Researcher: The target is stage V sporulation protein S from Erysipelotrichales: MKNGNKVMKITKGVIRTEEGIQDIPAYVTKCSSSLMHFLEEGSTVTIKAMGNRAIANTMKTIARAGKLLETENKILEISTPVFILEKIADTDSELAVFNINVSVR

The starting binder is a nanobody, numbered sequentially along its chain: QVKLQESGGGLVQPGGSLRLSCASSVPLDYFDVMGWYRQAPGKQRELVAGINHLDDTAYADSVKGRFTISRDDAKNTVFLQMNSLTTEDTAVYYCNADTEWNGEDQDYWGQGTQVTVSS

Computed backbone of the complex, before any changes:
């Protein structure tokens, strides 16, 4: 059954420490687990990402979820990805936000 | 323009507490990581605490157990709760946010708020 649409933000997956910017351990795995949770509830998911590393992590997350779904005889579907420019109120700034929709067939 | 504005600094006695706020002109989920830095006179700026969109946190050893970073997405604000302050915590405290926009790394800093711990 379908539970409507969920929105996930995926980032470059870092945290700042005294030792500098560090990768979050197993970030793609964590993102994939969250995505699988929504898909198993029957939701469709819009993933939003900003920047090159966030987009790469998004695609890795989708690929991992797809592999997990194969073991359940399920097929992951994705939309054509798009960039949406989001204008921030009261600023000159625009954010190019990557959007991709993910669902189970 | 993206703006970060700190508030909540001031003069406090040793052992006291302060809560710093960093208000963002944009939603916090546009940033990959945010944090607090401090700079004492004659010293280099140093990390105090960091937080990301998953609420994973990191702290400098000198503040662990005494300081807590948190965020309120509805208010576009990051907080630093500072407890058990000592004179060694005296510094200007800066809010920072880091992201990648339009293929470029972006690093934003507030103007700073002074914290003075003095008997």
């Amino acid at each position: 059954m379908k539970n409507g649409n969920k929105v996930m933000k995926i980032t470059k997956g870092v945290i700042r420490t005294e030792e500098g910017i560090q990768d979050i351990p197993a970030y793609v795995t964590k993102c994939s687990s969250s995505l699988m949770h929504f898909l198993e509830e029957g939701s469709t998911v819009t993933i939003k990402a900003m920047g090159n590393r966030a987009i790469a992590n998004t695609m890795k997350t989708i690929a991992r979820a797809g592999k997990l779904l194969e073991t359940e005889n399920k097929i992951l579907e994705i939309s054509t990805p798009v960039f949406i420019l989001e204008k921030i109120a009261d600023t000159d700034s625009e954010l190019a936000v990557f959007n991709i929709n993910v669902s189970v067939r | 323009q993206v703006k970060l504005q700190e508030s909540g600094g001031g003069l406090v006695q040793p052992g006291g507490s302060l809560r710093l706020s960093c208000a963002s002109s944009v939603p916090l989920d546009y940033f990959d990581v945010m944090g607090w830095y401090r700079q004492a006179p004659g010293k280099q700026r140093e990390l105090v605490a960091g937080i990301n969109h998953l609420d994973d946190t990191a702290y400098a050893d000198s503040v662990k157990g005494r300081f807590t970073i948190s965020r309120d997405d509805a208010k576009n604000t990051v907080f630093l709760q500072m407890n058990s302050l000592t004179t060694e915590d005296t510094a200007v405290y800066y809010c920072n946010a880091d992201t990648e926009w339009n293929g470029e790394d972006q690093d934003y800093w507030g103007q700073g708020t002074q914290v003075t711990v003095s008997s």

Modeller: All structures and outcomes here are predicted, not measured.

Researcher: True or false: the D32W, T57R candidate binds less tightly than the starting design.

Modeller: True, by prediction. Binder Asp32 in CDR1 forms a salt bridge with target Lys12, which tryptophan cannot replace, while binder Thr57 only grazes target Ile15. No reliable pose emerges, and either mutation could be responsible.

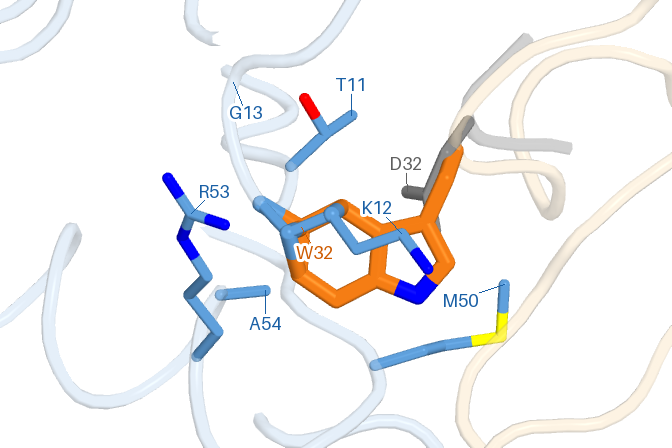
D32W, with the old side chain gray, the new one orange, and target residues including Lys12 and Met50 blue. Here and below, any dashes link polar atoms that lie close in one sampled model; the text follows the consensus of the predictions, so the two can differ.

Researcher: Evaluate Y30E with E100D.

Modeller: The pair probably underperforms the start. Binder Tyr30 rests against target Met50, Ile88 and Leu95, a greasy patch unlikely to welcome a charge, and hydrogen-bonds to target Glu86. Binder Glu100 reaches the target's Asn52 backbone, which the shorter aspartate may miss.

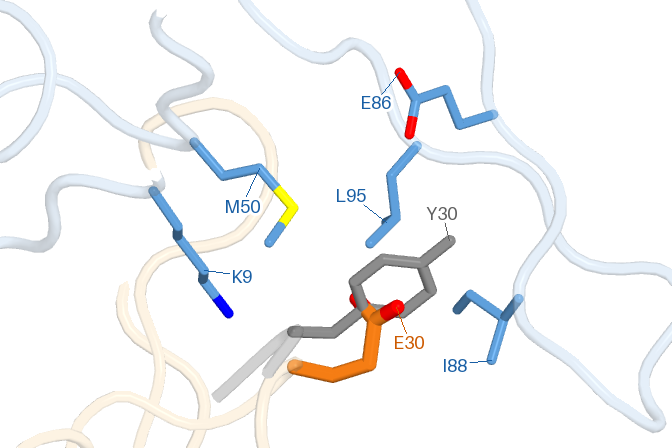
Y30E beside target Met50, Glu86, Ile88 and Leu95.

Researcher: Do Y30S and V33E leave binding unchanged?

Modeller: No, predicted binding goes down. Serine removes the ring from that same patch, and glutamate puts a charge where binder Val33 meets target Ile15 and Arg16. Lost hydrophobic contact is plausible, though the new pose is uncertain.

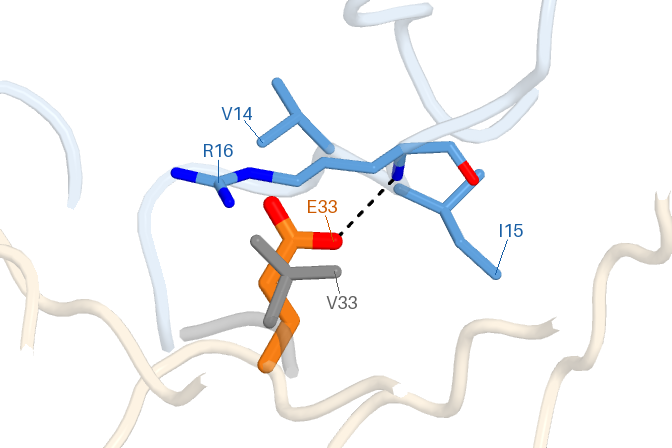
V33E beside target Val14, Ile15 and Arg16.

Researcher: Do L28I, H53D and W101Y cost us any binding?

Modeller: No, predicted binding improves, making this the current lead. In CDR2, Asp53 hydrogen-bonds to target Thr11 and Tyr27, where histidine bonds only to Tyr27. In CDR3, Tyr101 gives up tryptophan's contact with target Ile88, keeps Leu95, and gains Met50 and Ala96, including a bond to the Ala96 backbone. Binder position 28 makes no lasting contact. The added hydrogen bonds may help, but no mutation is isolated.

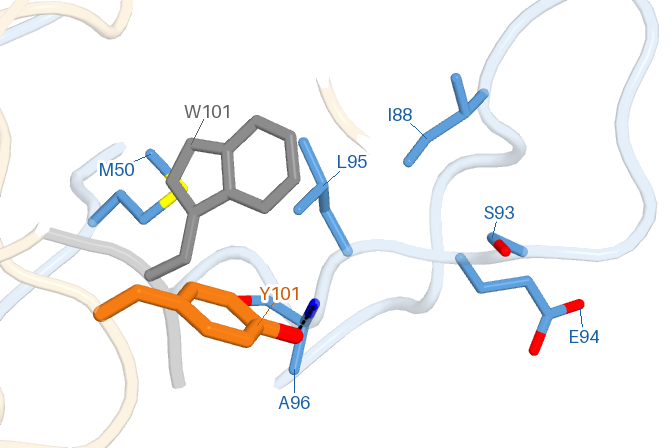
W101Y beside target Met50, Ile88, Leu95 and Ala96.

Researcher: Briefly, what is the expected effect of D32Y?

Modeller: It is expected to diminish binding. Binder Asp32 engages both the charge and the backbone of target Lys12. Both aromatic replacements appear in weaker candidates, suggesting this spot suits a small acid.

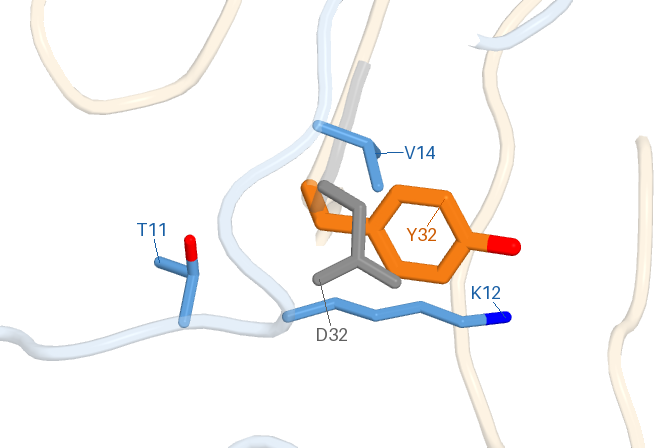
D32Y beside target Thr11, Lys12 and Val14.

Researcher: State how D53Y, E100R and G103S alter the interaction.

Modeller: The modelled interaction is greatly diminished. Tyrosine may crowd the site where binder Asp53 bonds to target Thr11 and Tyr27. Arginine brings a positive charge near target Arg53, whose backbone bonds to binder Glu100. Binder Gly103 merely brushes target Asn52. Without a dependable pose, the blame cannot be divided.

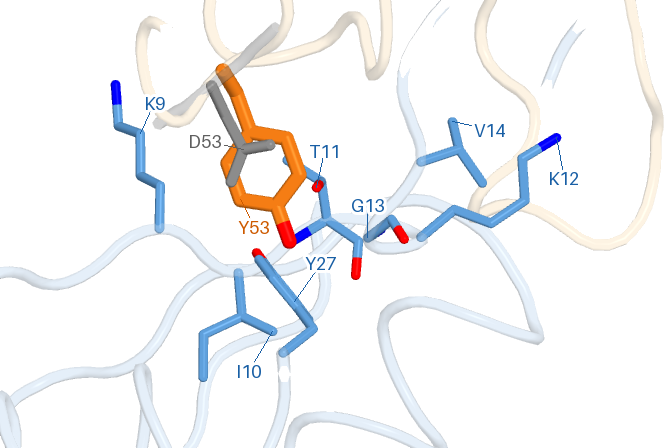
D53Y laid onto the earlier design's pose, beside target Thr11 and Tyr27.

Researcher: True or false: the F31L, Y59F candidate binds less tightly than the current lead.

Modeller: False; predicted binding is roughly equal, and neither mutation is kept. Either residue at binder position 31 skims target Thr11, and position 59 loses only a glancing touch with target Glu18. Both side chains seem peripheral.

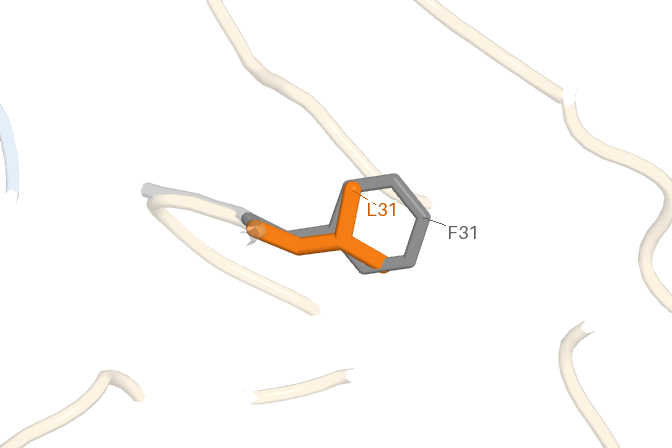
F31L, with no target residue close enough to draw.

Researcher: How does D53N with Y101W compare?

Modeller: It probably underperforms the current lead. Asparagine removes the charge from a hydrogen-bond acceptor facing target Thr11 and Tyr27. Restoring tryptophan presumably sacrifices tyrosine's bond to the target's Ala96 backbone. Either could matter.

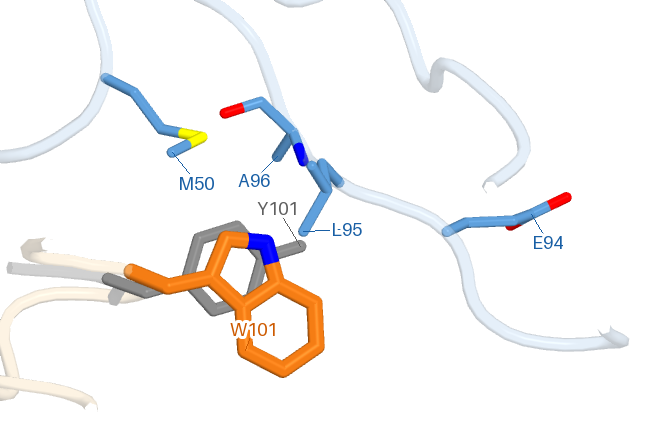
Y101W beside target Met50, Leu95 and Ala96.

Researcher: Does D56G leave binding unchanged?

Modeller: No, predicted binding falls sharply. Binder Asp56 hardly touches target Ile15 and Ile24, so its contacts don't explain this. Glycine might loosen CDR2.

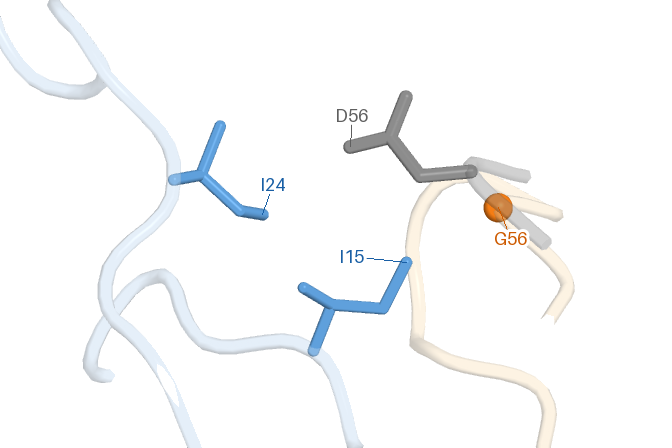
D56G beside target Ile15 and Ile24.

Researcher: Do V26P and A58S cost us anything?

Modeller: No, they gain predicted binding and join the current lead. Binder Ser58 replaces alanine's contact with target Thr17 by a hydrogen bond to the target's Arg16 backbone. Binder Pro26 keeps target Ile88 but loses Leu95. The new bond, a stiffer CDR1, or both may contribute.

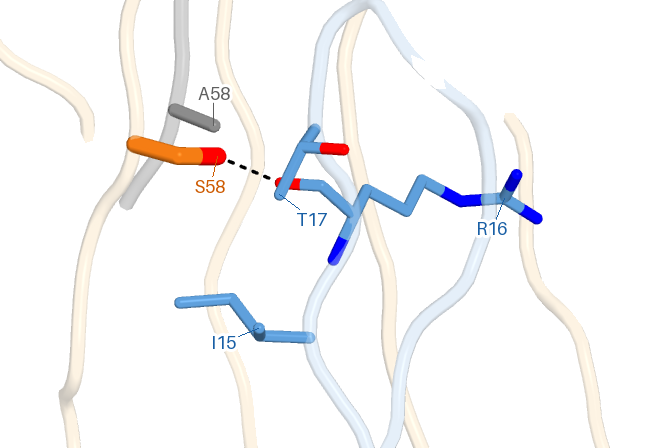
A58S beside target Ile15, Arg16 and Thr17.

Researcher: What should we expect from L54I with E100L?

Modeller: Much weaker predicted binding. Binder Leu54 lies against target Tyr27 and Lys30, where isoleucine's earlier branching may fit poorly. A leucine side chain at binder position 100 cannot make glutamate's hydrogen bond to the target's Arg53 backbone.

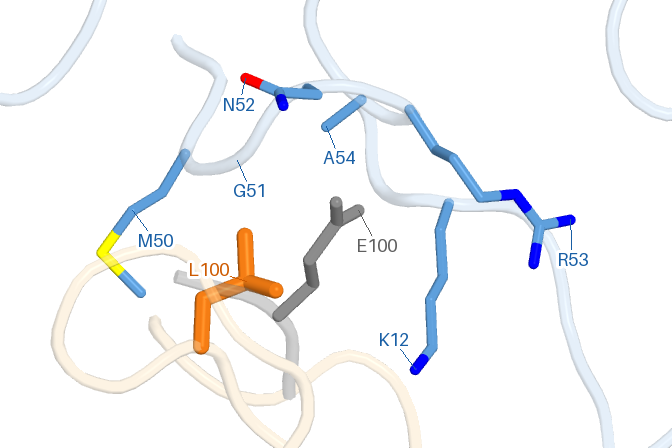
E100L laid onto the earlier design's pose, beside target Gly51, Asn52 and Arg53.

Researcher: How do F31L, Y101W and Q106V alter the interaction?

Modeller: It is predicted to weaken greatly. Binder Tyr101 sits against target Met50 and Leu95, while binder Phe31 and Gln106 make little or no contact. Tryptophan's second appearance in a weaker candidate makes it a suspect, but it is never tested alone.

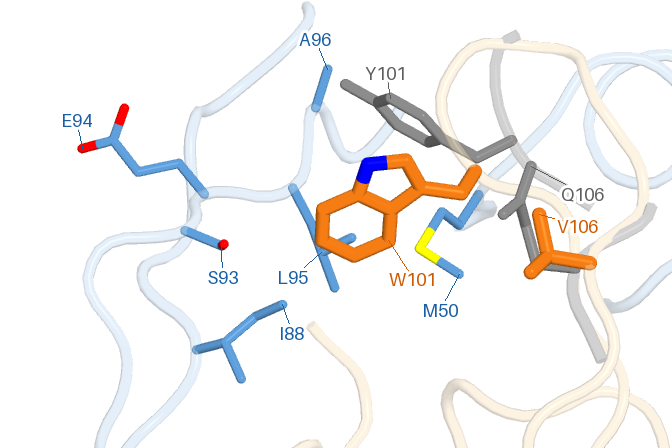
Y101W and Q106V, with target Met50, Ile88, Leu95 and Ala96.

Researcher: True or false: Y30V, D98K and Y101M together weaken binding.

Modeller: True, and the predicted loss is large. Binder Asp98 pairs with target Lys12, so lysine there probably brings repulsion. The binder also loses Tyr30, which bonds to target Glu86, and the Tyr101 ring, which covers target Met50 and Leu95.

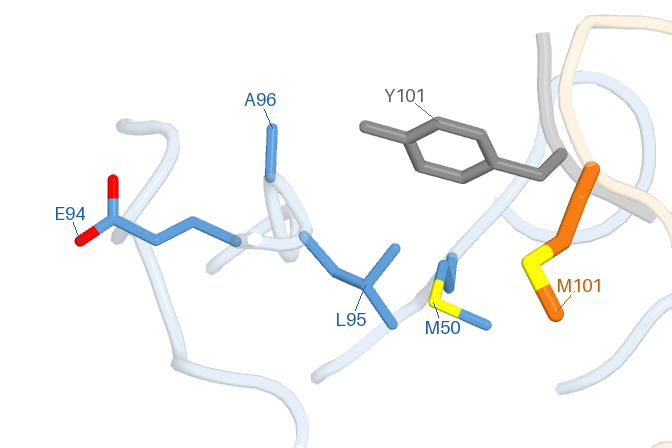
Y101M laid onto the earlier design's pose, beside target Met50, Leu95 and Ala96.

Researcher: Evaluate M34W against the current lead.

Modeller: It probably outperforms it, and is carried forward. Binder Met34 has no stable target contact, and tryptophan only grazes target Arg16, so the effect may be indirect. Nearby, binder Tyr30 gains target Met50 and the binder's Phe31 backbone bonds to target Lys9, although Tyr30's bond to target Glu86 and binder Asp32's salt bridge to target Lys12 disappear.

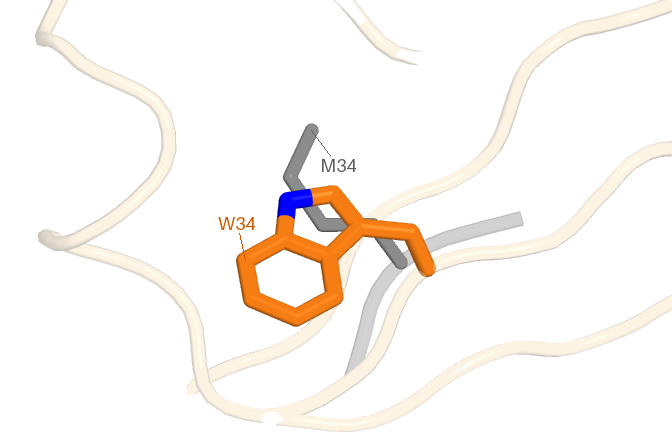
M34W, with no target residue close enough to draw.

Researcher: Do Y30F, T99V and G103D leave binding unchanged?

Modeller: No, computed binding goes up, and all three are kept. Binder Phe30 adds target Ile88 to its Met50 and Leu95 contacts, and its backbone bonds to target Lys9, so the hydroxyl seems dispensable. Binder Asp103 turns a faint touch with target Asn52 into a hydrogen bond. Binder position 99 stays at the fringe.

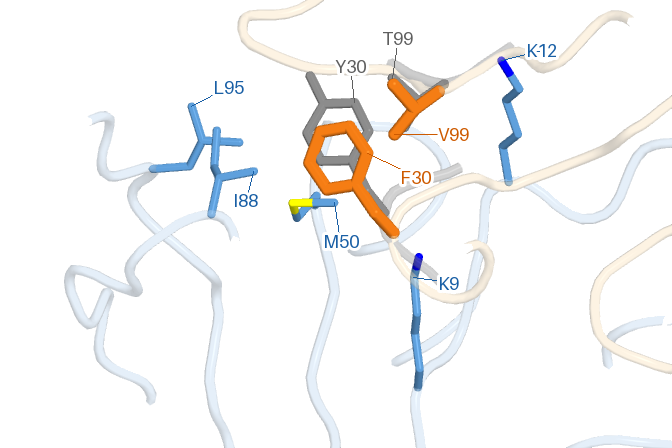
Y30F and T99V, with target Lys9, Lys12, Met50, Ile88 and Leu95.

Researcher: Is there a cost to N96S with E100M?

Modeller: Yes, predicted binding drops. Binder position 96 still hydrogen-bonds to target Arg16. Binder Met100 touches target Lys12 and Gly51 but forfeits glutamate's bond to the target's Asn52 backbone and salt bridge with target Arg53. Binder Asp105 also loses that arginine. These polar losses are the likelier cause.

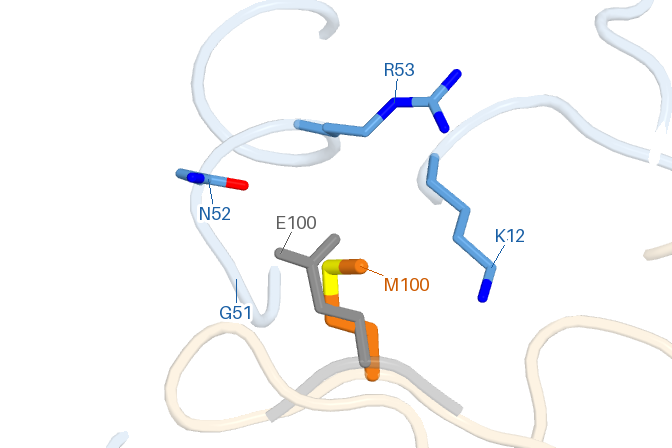
E100M beside target Lys12, Gly51, Asn52 and Arg53.

Researcher: In short, what is expected of N102G with Q106Y?

Modeller: They are expected to enhance binding, and enter the current lead. Binder Asn102 has no persistent contact at this stage, whereas Gly102 bonds backbone to backbone with target Met50 and Asn52. Glycine may let the loop settle closer. Neither residue at binder position 106 engages the target steadily.

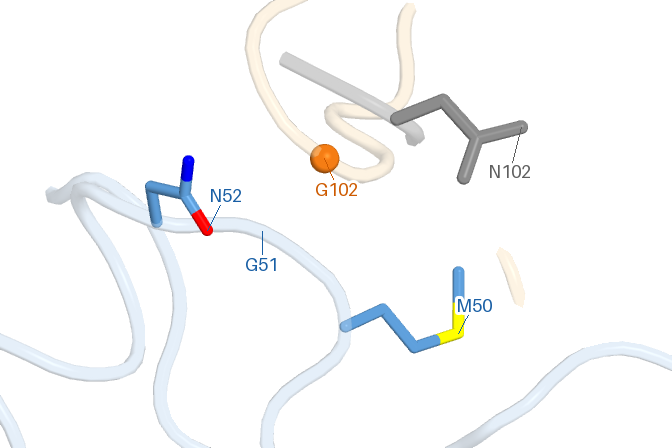
N102G beside target Met50, Gly51 and Asn52.

Researcher: State how V99D alters the interaction.

Modeller: The predicted interaction is severely diminished. Binder Val99 only skims target Lys12 and Met50, so direct contacts explain little. Threonine and valine are both tolerated, suggesting CDR3 needs an uncharged, beta-branched residue here to hold its shape.

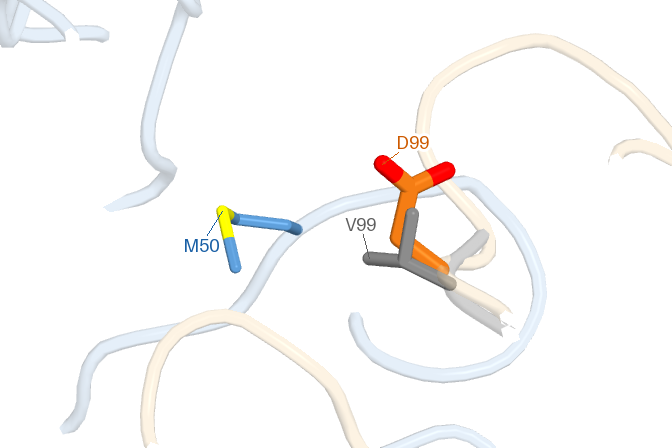
V99D beside target Met50.

Researcher: Which design is best overall?

Modeller: The one carrying V26P, L28I, Y30F, M34W, H53D, A58S, T99V, W101Y, N102G, G103D and Q106Y, predicted to bind far better than the start: QVKLQESGGGLVQPGGSLRLSCASSPPIDFFDVWGWYRQAPGKQRELVAGINDLDDTSYADSVKGRFTISRDDAKNTVFLQMNSLTTEDTAVYYCNADVEYGDEDYDYWGQGTQVTVSS

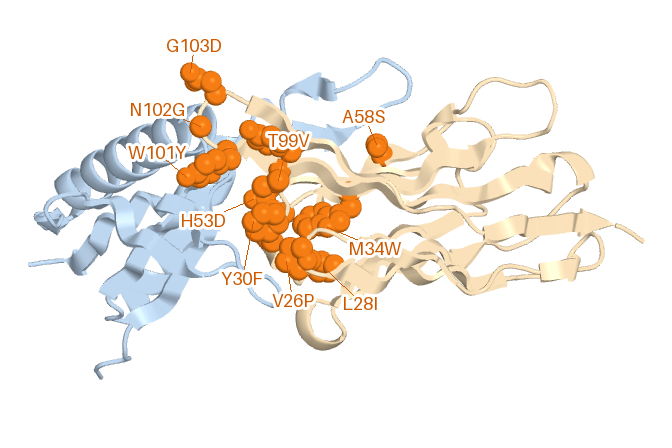
The final complex, with the target pale blue, the binder pale orange and the changed side chains as orange spheres.

Researcher: What does this target want from a binder?

Modeller: The predictions favor aromatic rings on the target's Met50, Ile88 and Leu95 patch, supplied by binder Phe30 and Tyr101. They also favor acids facing its basic residues. In the final model, binder Asp32 pairs with target Lys9, Asp56 with target Lys30, Asp98 and Asp105 with target Lys12, Glu100 and Asp105 with target Arg53, and Asp107 with target Arg16.

Small residues that hydrogen-bond through side chain or backbone suit binder positions 53, 58, 102 and 103, though each arrives alongside other mutations. Binder Trp34 helps on its own, apparently indirectly.

On the binder, the predictions argue against losing the ring at 30, bulky aromatics at 32, and replacing the acids at 53, 98 or 100. They also warn against glycine at 56 and aspartate at 99: a residue that scarcely touches the target is not necessarily free to change.